A nanobody against a MerR-like DNA binding protein

The nanobody covers a helical surface of a MerR-like DNA binding protein from Chitinophagaceae, where exposed hydrophobic side chains lie among acidic and basic ones. All structures and binding effects described here are computed, and none has been measured.

Target sequence, possibly one domain of the protein: MPAELITVSEYCIHYHTDRAFIDALEQNGLITLTLVEEERFIPYDQLEELEWYSRLHRDLELNLEGIDVVRNLLQKIKSMQDHIRELEARLTQLRY

Starting nanobody: QVQLVESGGGLVQAGGSLRLSCAVSGRYADRYALGWFRQAPGKEREFVAGISPDGSSTYVADSAKGRFTISRDNAKNSVYLQMDSLKPEDTALYYCAAIEPPLPGLFFRSSLVDYWGQGTQVTVSS

The two are predicted to dock like this:
């Protein structure tokens, strides 16, 4: 079944977001828009991530470079946390 | 490894109240931020409320502000969601979530969740 979609215009109205911001996110590879009948749509599976970028931009006044840095740092932190949990699990199996 | 078990869901009339509980077990349970997400059929999972590991900071989604209150009891390793003034749109499967916080200023999103509960159904009749 096709993924649910929302137009860029509808998203911007609902979340009070500048269209230029959405365009900049796409140009920098942070989101991927779907073209349907000459209208640009935001796929359903990207809405949570886009909402998060919008909050960083709106509430913390981060520019795209700042958003990208935060995204990359959080990914690195979660990767390190996963690795630590793996090591902790292995130690528990060995003895405690 | 952390296990989460939700309880307290059920059927309630609009305008009513319900209190959800989540029991947290496992090593290092007290270092996790805890929270609630919900998912209605055919809709994306959405953040509802979250609370810092020590309980000093709480966060509530705009759709629930003024109606829902999150709290935790670290002695009992439990987190609670008090839901008041319930509306039919609150009908959803509610999930307890545990997140090891990456930085101050908690930004709850589903991709950051380390452990999920199995969910408890809340149904609000009109």
């Amino acid at each position: 079944m096709p993924a649910e979609l929302i137009t860029v215009s509808e998203y911007c109205i609902h979340y009070h977001t500048d269209r230029a911001f959405i365009d900049a996110l796409e140009q920098n590879g942070l989101i991927t828009l779907t073209l349907v009948e000459e209208e640009r749509f935001i796929p359903y599976d990207q809405l949570e991530e886009l909402e998060w970028y919008s909050r960083l931009h709106r509430d913390l006044e981060l520019n795209l470079e700042g958003i990208d840095v935060v995204r990359n740092l959080l990914q690195k932190i979660k990767s390190m946390q996963d690795h630590i949990r793996e090591l902790e699990a292995r130690l528990t199996q060995l003895r405690y | 490894q952390v296990q989460l078990v939700e309880s307290g869901g059920g059927l309630v009339q609009a305008g009513g109240s319900l209190r959800l509980s989540c029991a947290v077990s496992g090593r290092y349970a007290d270092r996790y931020a805890l929270g609630w997400f919900r998912q209605a059929p055919g809709k994306e999972r959405e953040f509802v409320a979250g609370i810092s590991p020590d309980g000093s900071s709480t966060y509530v989604a705009d759709s629930a502000k003024g109606r829902f209150t999150i709290s935790r009891d670290n002695a009992k390793n439990s987190v609670y969601l008090q839901m008041d003034s319930l509306k039919p749109e609150d009908t959803a499967l509610y999930y307890c979530a545990a997140i090891e916080p990456p930085l101050p200023g908690l930004f709850f999103r589903s991709s950051l969740v380390d452990y999920w509960g199995q969910g408890t159904q809340v149904t609000v009749s009109s």

Residues are numbered sequentially along each chain, without an antibody numbering scheme. The long CDR3 loop supplies most of the starting interface, reaching from the target's Glu48 and Trp52, across Leu56, Leu60, Leu74 and Ile77, to Lys78, Gln81 and Arg85. At the edges, CDR1 meets the target's Glu88 and the framework meets its Tyr44. Every substitution is in the nanobody, in CDR3 unless stated, and each variant is built on and compared with the incumbent, the best design so far.

1. The first variant changes glutamate 100 to aspartate, phenylalanine 107 to leucine and aspartate 114 to glutamate. Glu100 has backbone hydrogen bonds with the target's Lys78 and Gln81 and a salt bridge to Arg85. Phe107 rests on the target's Leu56 and Leu60, while Asp114 pairs with its Lys78 and Arg85. The calculation disfavors the combination and finds no reliable binding mode. Both charges survive, so altered reach or the smaller hydrophobic side chain may be responsible.

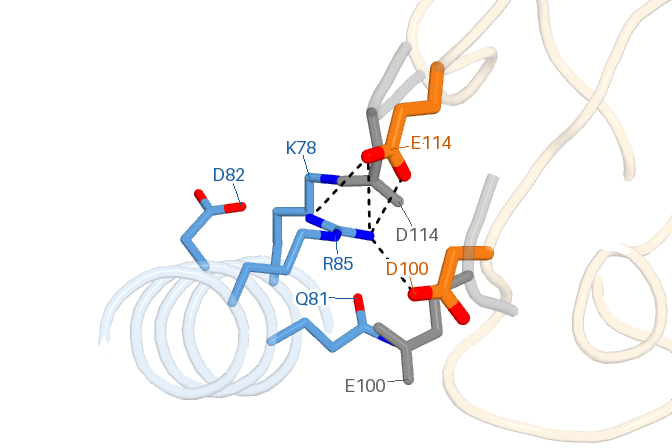
Glutamate 100 to aspartate and aspartate 114 to glutamate near the target's Lys78, Gln81, Asp82 and Arg85, with old side chains gray, new ones orange and target residues blue. Only one of the repeated predictions is pictured each time, with dashes for its possible hydrogen bonds; only those that persist from model to model count as bonds in the text.

2. Glutamate 100 to aspartate now comes with phenylalanine 108 to leucine. Glu100 bridges to the target's Arg85, whereas Phe108 has no consistent partner. This pair is disfavored, and its placement is uncertain. A shorter acid might miss the arginine in this setting, though the effect of position 108 cannot be separated.

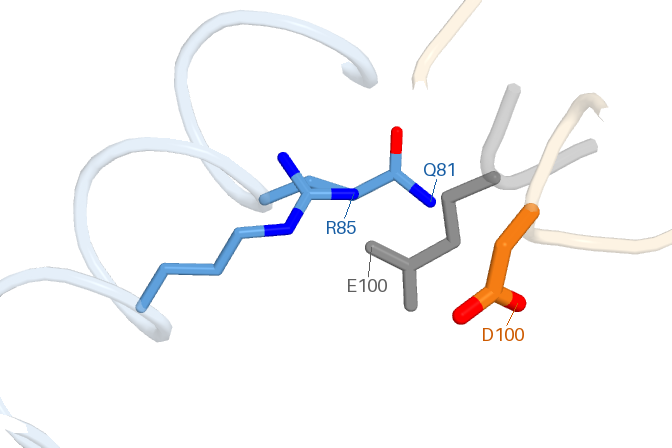
Glutamate 100 to aspartate beside the target's Gln81 and Arg85.

3. Glutamate 100 to leucine replaces the partner of the target's Arg85, and proline 101 to histidine replaces a residue that grazes its Gln81. The calculation prefers the incumbent. No dependable complex emerges, perhaps because leucine cannot form the salt bridge or because the loop loses a proline's restraint.

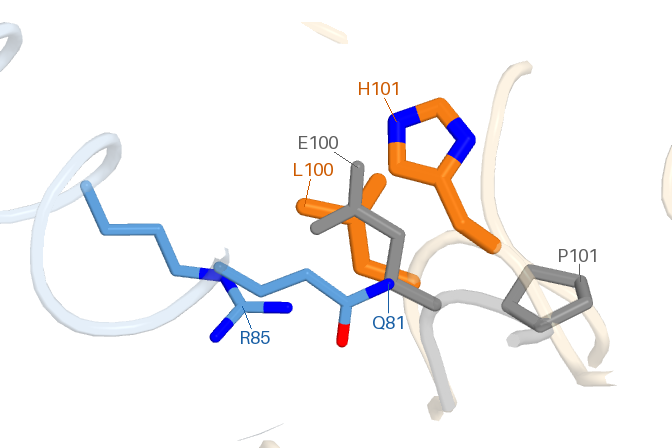
Glutamate 100 to leucine and proline 101 to histidine, overlaid on the incumbent's pose by the target's Gln81 and Arg85.

4. This variant combines isoleucine 99 to glutamine, glutamate 100 to serine and arginine 109 to serine. The original residues respectively brush the target's Lys78, pair with Arg85 and lie against Trp52. It is disfavored by the calculation, with no convincing docking. Serine is probably too short to replace either long side chain, but the individual costs are unknown.

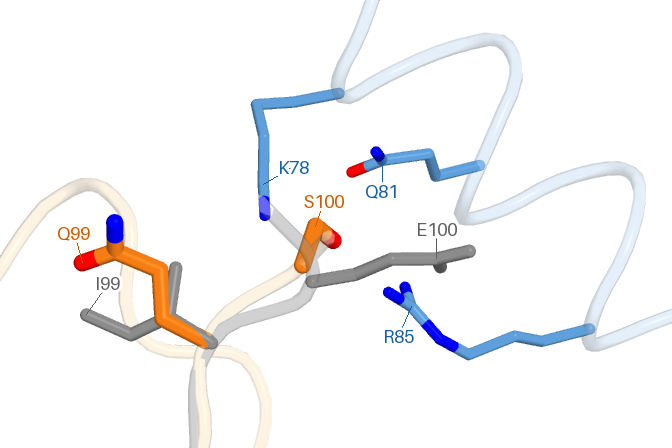
Glutamate 100 to serine and isoleucine 99 to glutamine, superposed on the incumbent's pose near the target's Lys78, Gln81 and Arg85.

5. Arginine 27 to leucine alters a CDR1 residue with no regular target contact, while glutamate 100 to lysine reverses the charge facing the target's Arg85. The result is disfavored, and the model cannot place it with confidence. Repulsion near the target's Lys78 and Arg85 is a plausible cause.

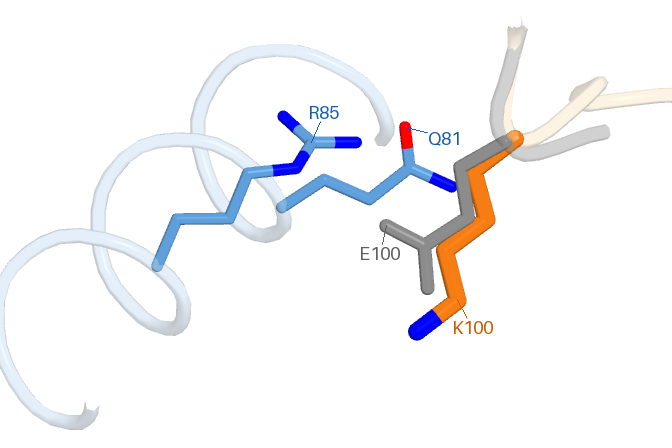
Glutamate 100 to lysine, overlaid on the incumbent's pose beside the target's Gln81 and Arg85.

6. Here the substitutions are arginine 31 to histidine in CDR1, proline 102 to glutamine and leucine 112 to valine. Arg31 pairs with the target's Glu88, Pro102 sits on its Leu74 and Ile77, and Leu112 meets its Lys78 through packing and a backbone hydrogen bond. The calculation disfavors the set, leaving its orientation unresolved. A lost salt bridge, a polar group on a hydrophobic patch or reduced packing could each contribute.

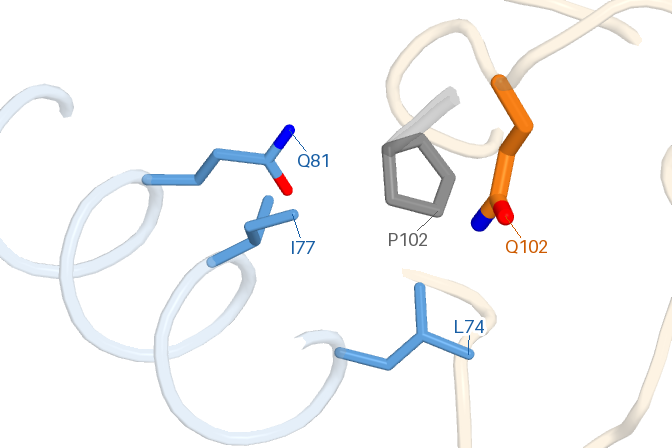
Proline 102 to glutamine, superposed on the incumbent's pose near the target's Leu74, Ile77 and Gln81.

7. Proline 101 to leucine is paired with arginine 109 to lysine. Pro101 only skims the target's Gln81, and Arg109 lies on its Trp52. The calculation strongly favors this variant, which becomes the incumbent. Leu101 packs against the target's Ile77 and Gln81, and Lys109 keeps the tryptophan contact while adding a salt bridge to Glu49. The nanobody's Leu112 also reaches the target's Leu74, although its Glu44 loses packing on Tyr44 and its Glu100 loses the backbone bond with Lys78. Better hydrophobic coverage and the new charge pair probably outweigh those losses, but neither substitution can take sole credit.

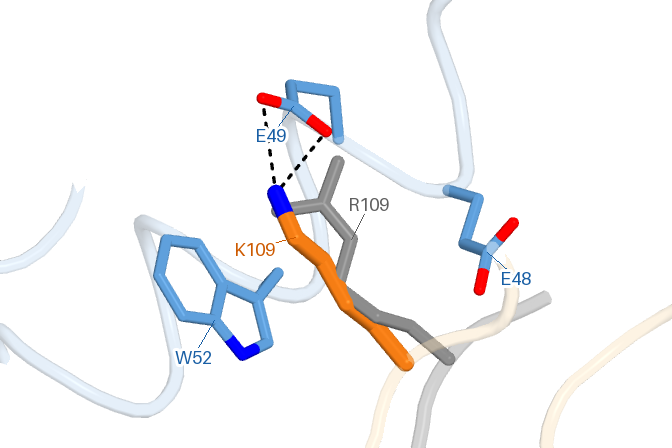
Arginine 109 to lysine beside the target's Glu48, Glu49 and Trp52.

8. Tyrosine 59 to phenylalanine in CDR2 accompanies leucine 101 to proline, a reversion. In the incumbent, Tyr59 leans on the target's Arg55 and hydrogen-bonds to Arg58 and Asp59, while Leu101 covers its Ile77 and Gln81. This variant is heavily disfavored. The nanobody shifts, Phe59 has no lasting contact, and Pro101 keeps only Ile77. Despite some gains elsewhere, framework Phe47 and Asp62 lose the target's Arg55 and Arg58 respectively, and Leu106 loses its backbone bond with Arg55. The tyrosine hydroxyl may secure this edge, though the restored proline could also move the loop.

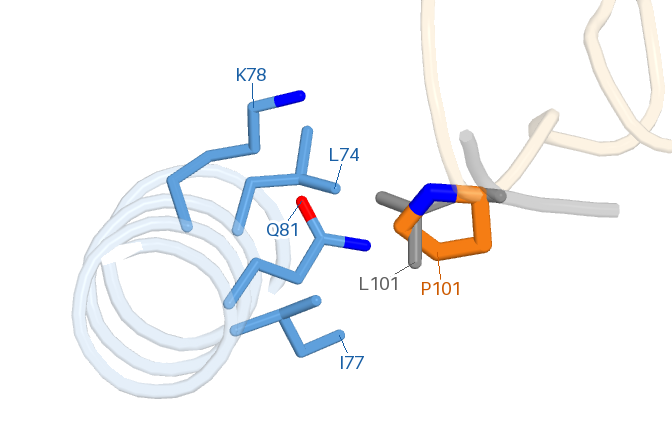
Leucine 101 to proline near the target's Leu74, Ile77, Lys78 and Gln81.

9. The next variant takes leucine 101 to tyrosine, leucine 106 to phenylalanine and aspartate 114 to glycine. Leu101 contacts the target's Ile77 and Gln81, Leu106 its Arg55, Leu56 and Asp59, and Asp114 its Lys78 and Arg85. The calculation disfavors it by a wide margin. Tyr101 retains Ile77, and Phe106 keeps the backbone bond while packing on the target's Arg55, Asp59 and Leu60. Gly114 forms no salt bridges, however, and the nanobody's Leu112 lets go of the target's Lys78. Losing the hold on this basic patch is the likeliest explanation.

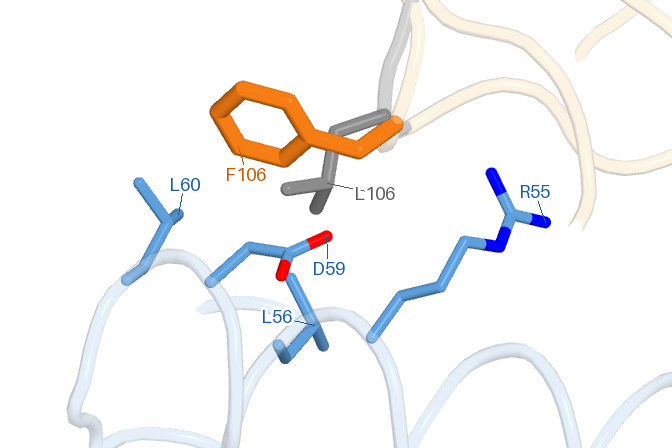
Leucine 106 to phenylalanine among the target's Arg55, Leu56, Asp59 and Leu60.

10. Leucine 106 to serine, phenylalanine 108 to leucine and aspartate 114 to tyrosine come together. In the incumbent, Leu106 and Phe108 both have backbone bonds with the target's Arg55, and Asp114 pairs with its Lys78 and Arg85. The variant is strongly disfavored and has no trustworthy pose. Removing the acid may again be costly, as may the loss of leucine's packing surface.

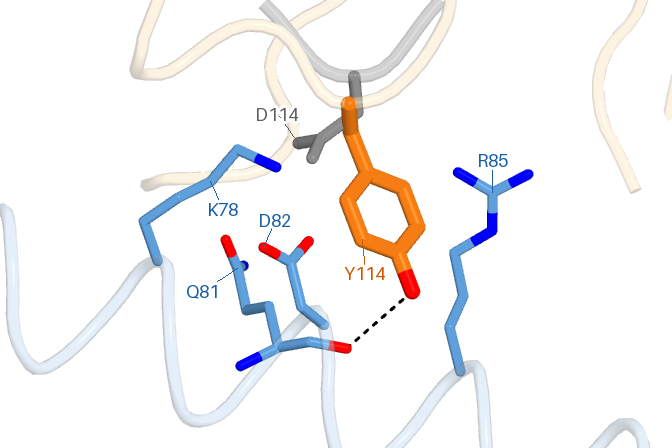
Aspartate 114 to tyrosine near the target's Lys78, Gln81, Asp82 and Arg85.

11. Aspartate 54 to serine in CDR2 joins glutamate 100 to aspartate and phenylalanine 108 to leucine. Asp54 has no stable target contact, Glu100 engages the target's Gln81 and Arg85, and Phe108 has its backbone bond with Arg55. This variant is favored by the calculation, and all three substitutions carry forward. Ser54 has no steady partner either, and both backbone bonds persist, but Asp100 lacks the salt bridge and Leu101 loses the target's Gln81. These contacts do not explain the gain. The same two CDR3 substitutions were disfavored in variant 2, so their effect appears to depend on Leu101, Lys109 or Ser54.

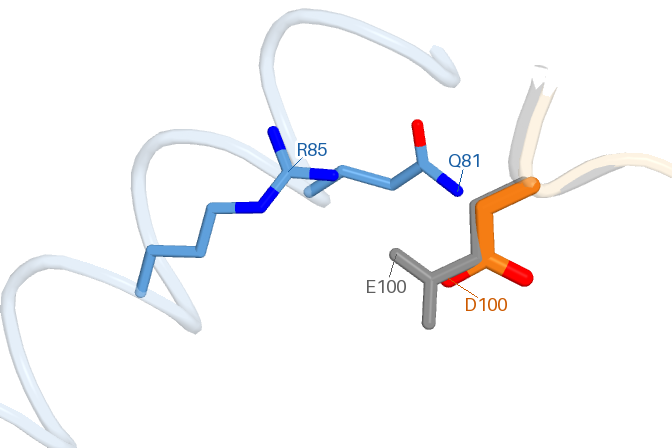
Glutamate 100 to aspartate next to the target's Gln81 and Arg85.

12. Phenylalanine 107 to isoleucine is combined with lysine 109 to leucine. Phe107 now nestles among the target's Leu56, Leu60, Val70 and Leu74, with a backbone bond to Trp52, and Lys109 engages its Glu49 and Trp52. The calculation comes down heavily against the pair and settles on no firm arrangement. Isoleucine probably fills the hydrophobic patch less well, and leucine cannot pair with glutamate.

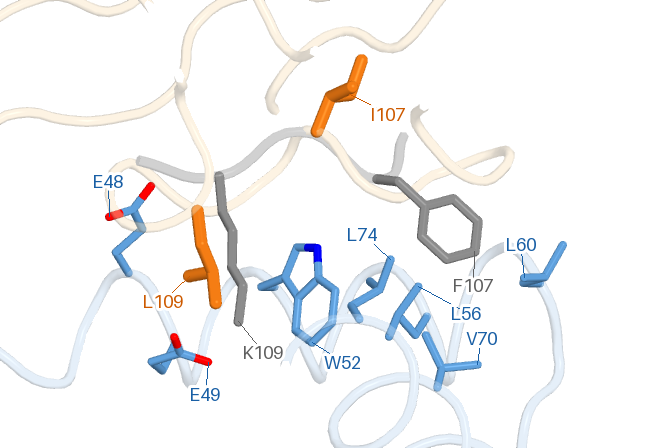
Phenylalanine 107 to isoleucine and lysine 109 to leucine, overlaid on the incumbent's pose by the target's Glu49, Trp52, Leu56, Leu60, Val70 and Leu74.

13. Phenylalanine 107 to alanine and lysine 109 to valine replace the same partners of the target's hydrophobic patch and Glu49. This variant is also strongly disfavored, with its docking in doubt. Alanine would leave the patch largely uncovered, while valine offers neither lysine's reach nor its charge.

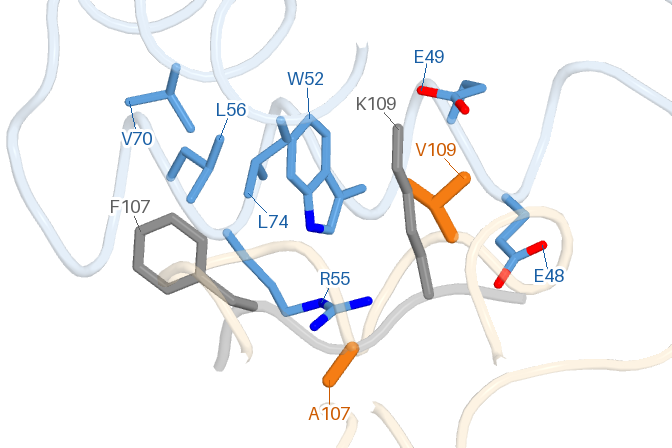
Phenylalanine 107 to alanine and lysine 109 to valine, superposed on the incumbent's pose near the target's Glu49, Trp52, Leu56, Val70 and Leu74.

14. Leucine 106 to valine comes with serine 110 to isoleucine. Leu106 contacts the target's Arg55 and Asp59, and Ser110 hydrogen-bonds to its Glu48 through both backbone and side chain. The incumbent is favored by far, and the variant cannot be positioned reliably. Isoleucine has no hydroxyl for the glutamate, and two β-branched residues may also strain the loop.

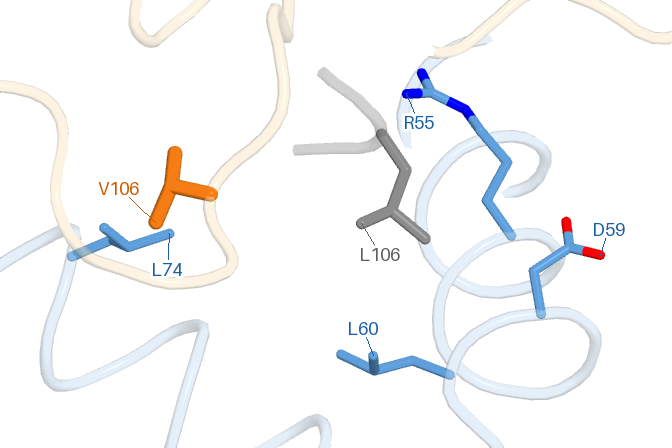
Leucine 106 to valine, overlaid on the incumbent's pose near the target's Arg55, Asp59, Leu60 and Leu74.

15. This variant changes leucine 101 to histidine, leucine 106 to valine and phenylalanine 107 to methionine. The original side chains cover the target's Ile77, Asp59 and the patch around Leu56, respectively. The calculation sharply disfavors it and yields no credible complex. The packing may suffer from a more polar residue, a shorter one or a flexible chain replacing a rigid ring.

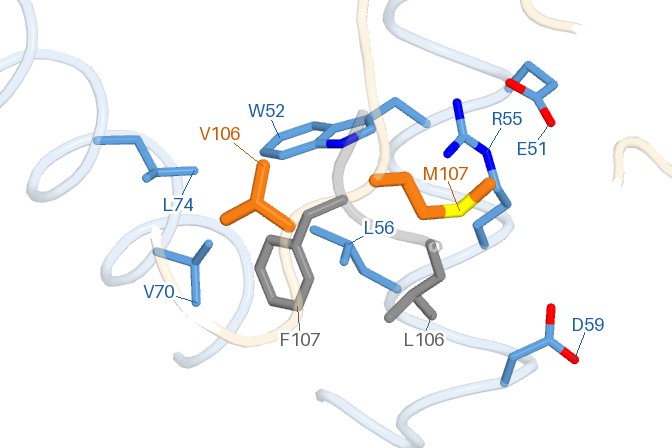
Phenylalanine 107 to methionine and leucine 106 to valine, superposed on the incumbent's pose by the target's Trp52, Arg55, Leu56, Asp59, Val70 and Leu74.

16. Lysine 109 to leucine is paired with leucine 112 to tryptophan. Lys109 meets the target's Glu49 and Trp52, while Leu112 lies on its Leu74 and Lys78, with a backbone bond to the latter. The variant is strongly disfavored. Leu109 packs against the target's Glu48, Glu49 and Trp52 without a salt bridge. Trp112 extends to the target's Gln75 but loses the backbone bond, and Asp100 gains a salt bridge to Arg85. The added contacts apparently cannot make up for the lost polar interactions.

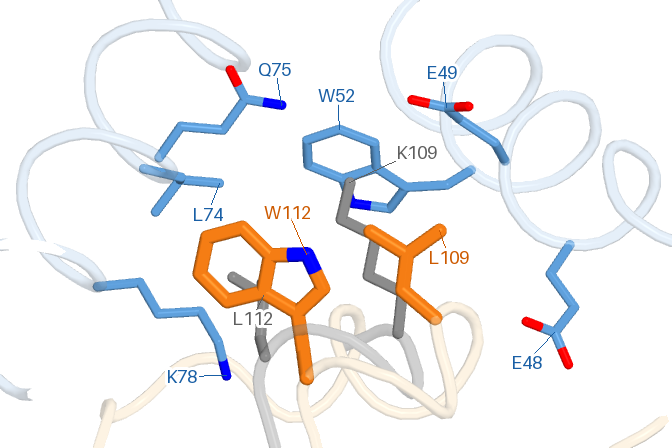
Lysine 109 to leucine and leucine 112 to tryptophan near the target's Glu48, Glu49, Trp52, Leu74, Gln75 and Lys78.

The best design is variant 11, which the calculation strongly favors over the start and places with confidence. It carries aspartate 54 to serine, glutamate 100 to aspartate, proline 101 to leucine, phenylalanine 108 to leucine and arginine 109 to lysine.

Final nanobody: QVQLVESGGGLVQAGGSLRLSCAVSGRYADRYALGWFRQAPGKEREFVAGISPSGSSTYVADSAKGRFTISRDNAKNSVYLQMDSLKPEDTALYYCAAIDLPLPGLFLKSSLVDYWGQGTQVTVSS

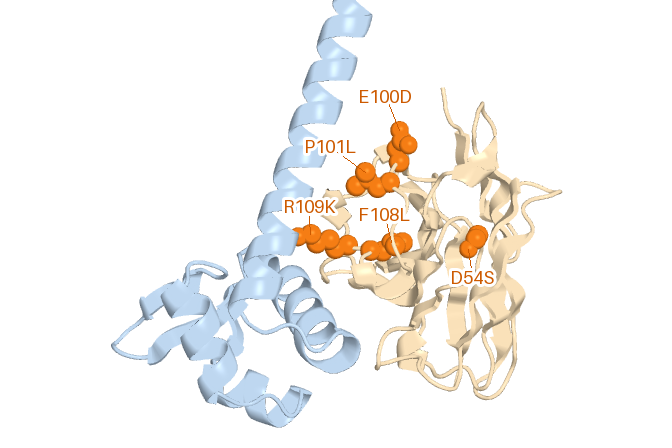
The final complex, with the target pale blue, the nanobody pale orange and side chains that differ from the start as orange spheres.

For this target, the predictions favor a hydrophobic center bordered by matched polar groups, although no substitution was tested alone. In the center, the nanobody's Phe107 covers the target's Leu56, Leu60, Val70 and Leu74, with leucines at 101, 106 and 112 against Ile77, Asp59 and Leu74 respectively. Around it, the favored pattern is a lysine at 109 for the target's Glu49 and Trp52, a small hydroxyl side chain at 110 for Glu48, and an aspartate at 114 for Lys78 and Arg85. Outside CDR3, Tyr59, Phe47 and Asp62 hold the target's Arg55, Arg58 and Asp59. The nanobody's positions 100 and 108 contribute backbone bonds, and their side-chain preferences seem to depend on context. The predictions argue against giving up the ring at 107, shortening Leu106, removing the charges at 109 and 114 or the hydroxyls at 59 and 110, and adding bulk at the expense of a hydrogen bond.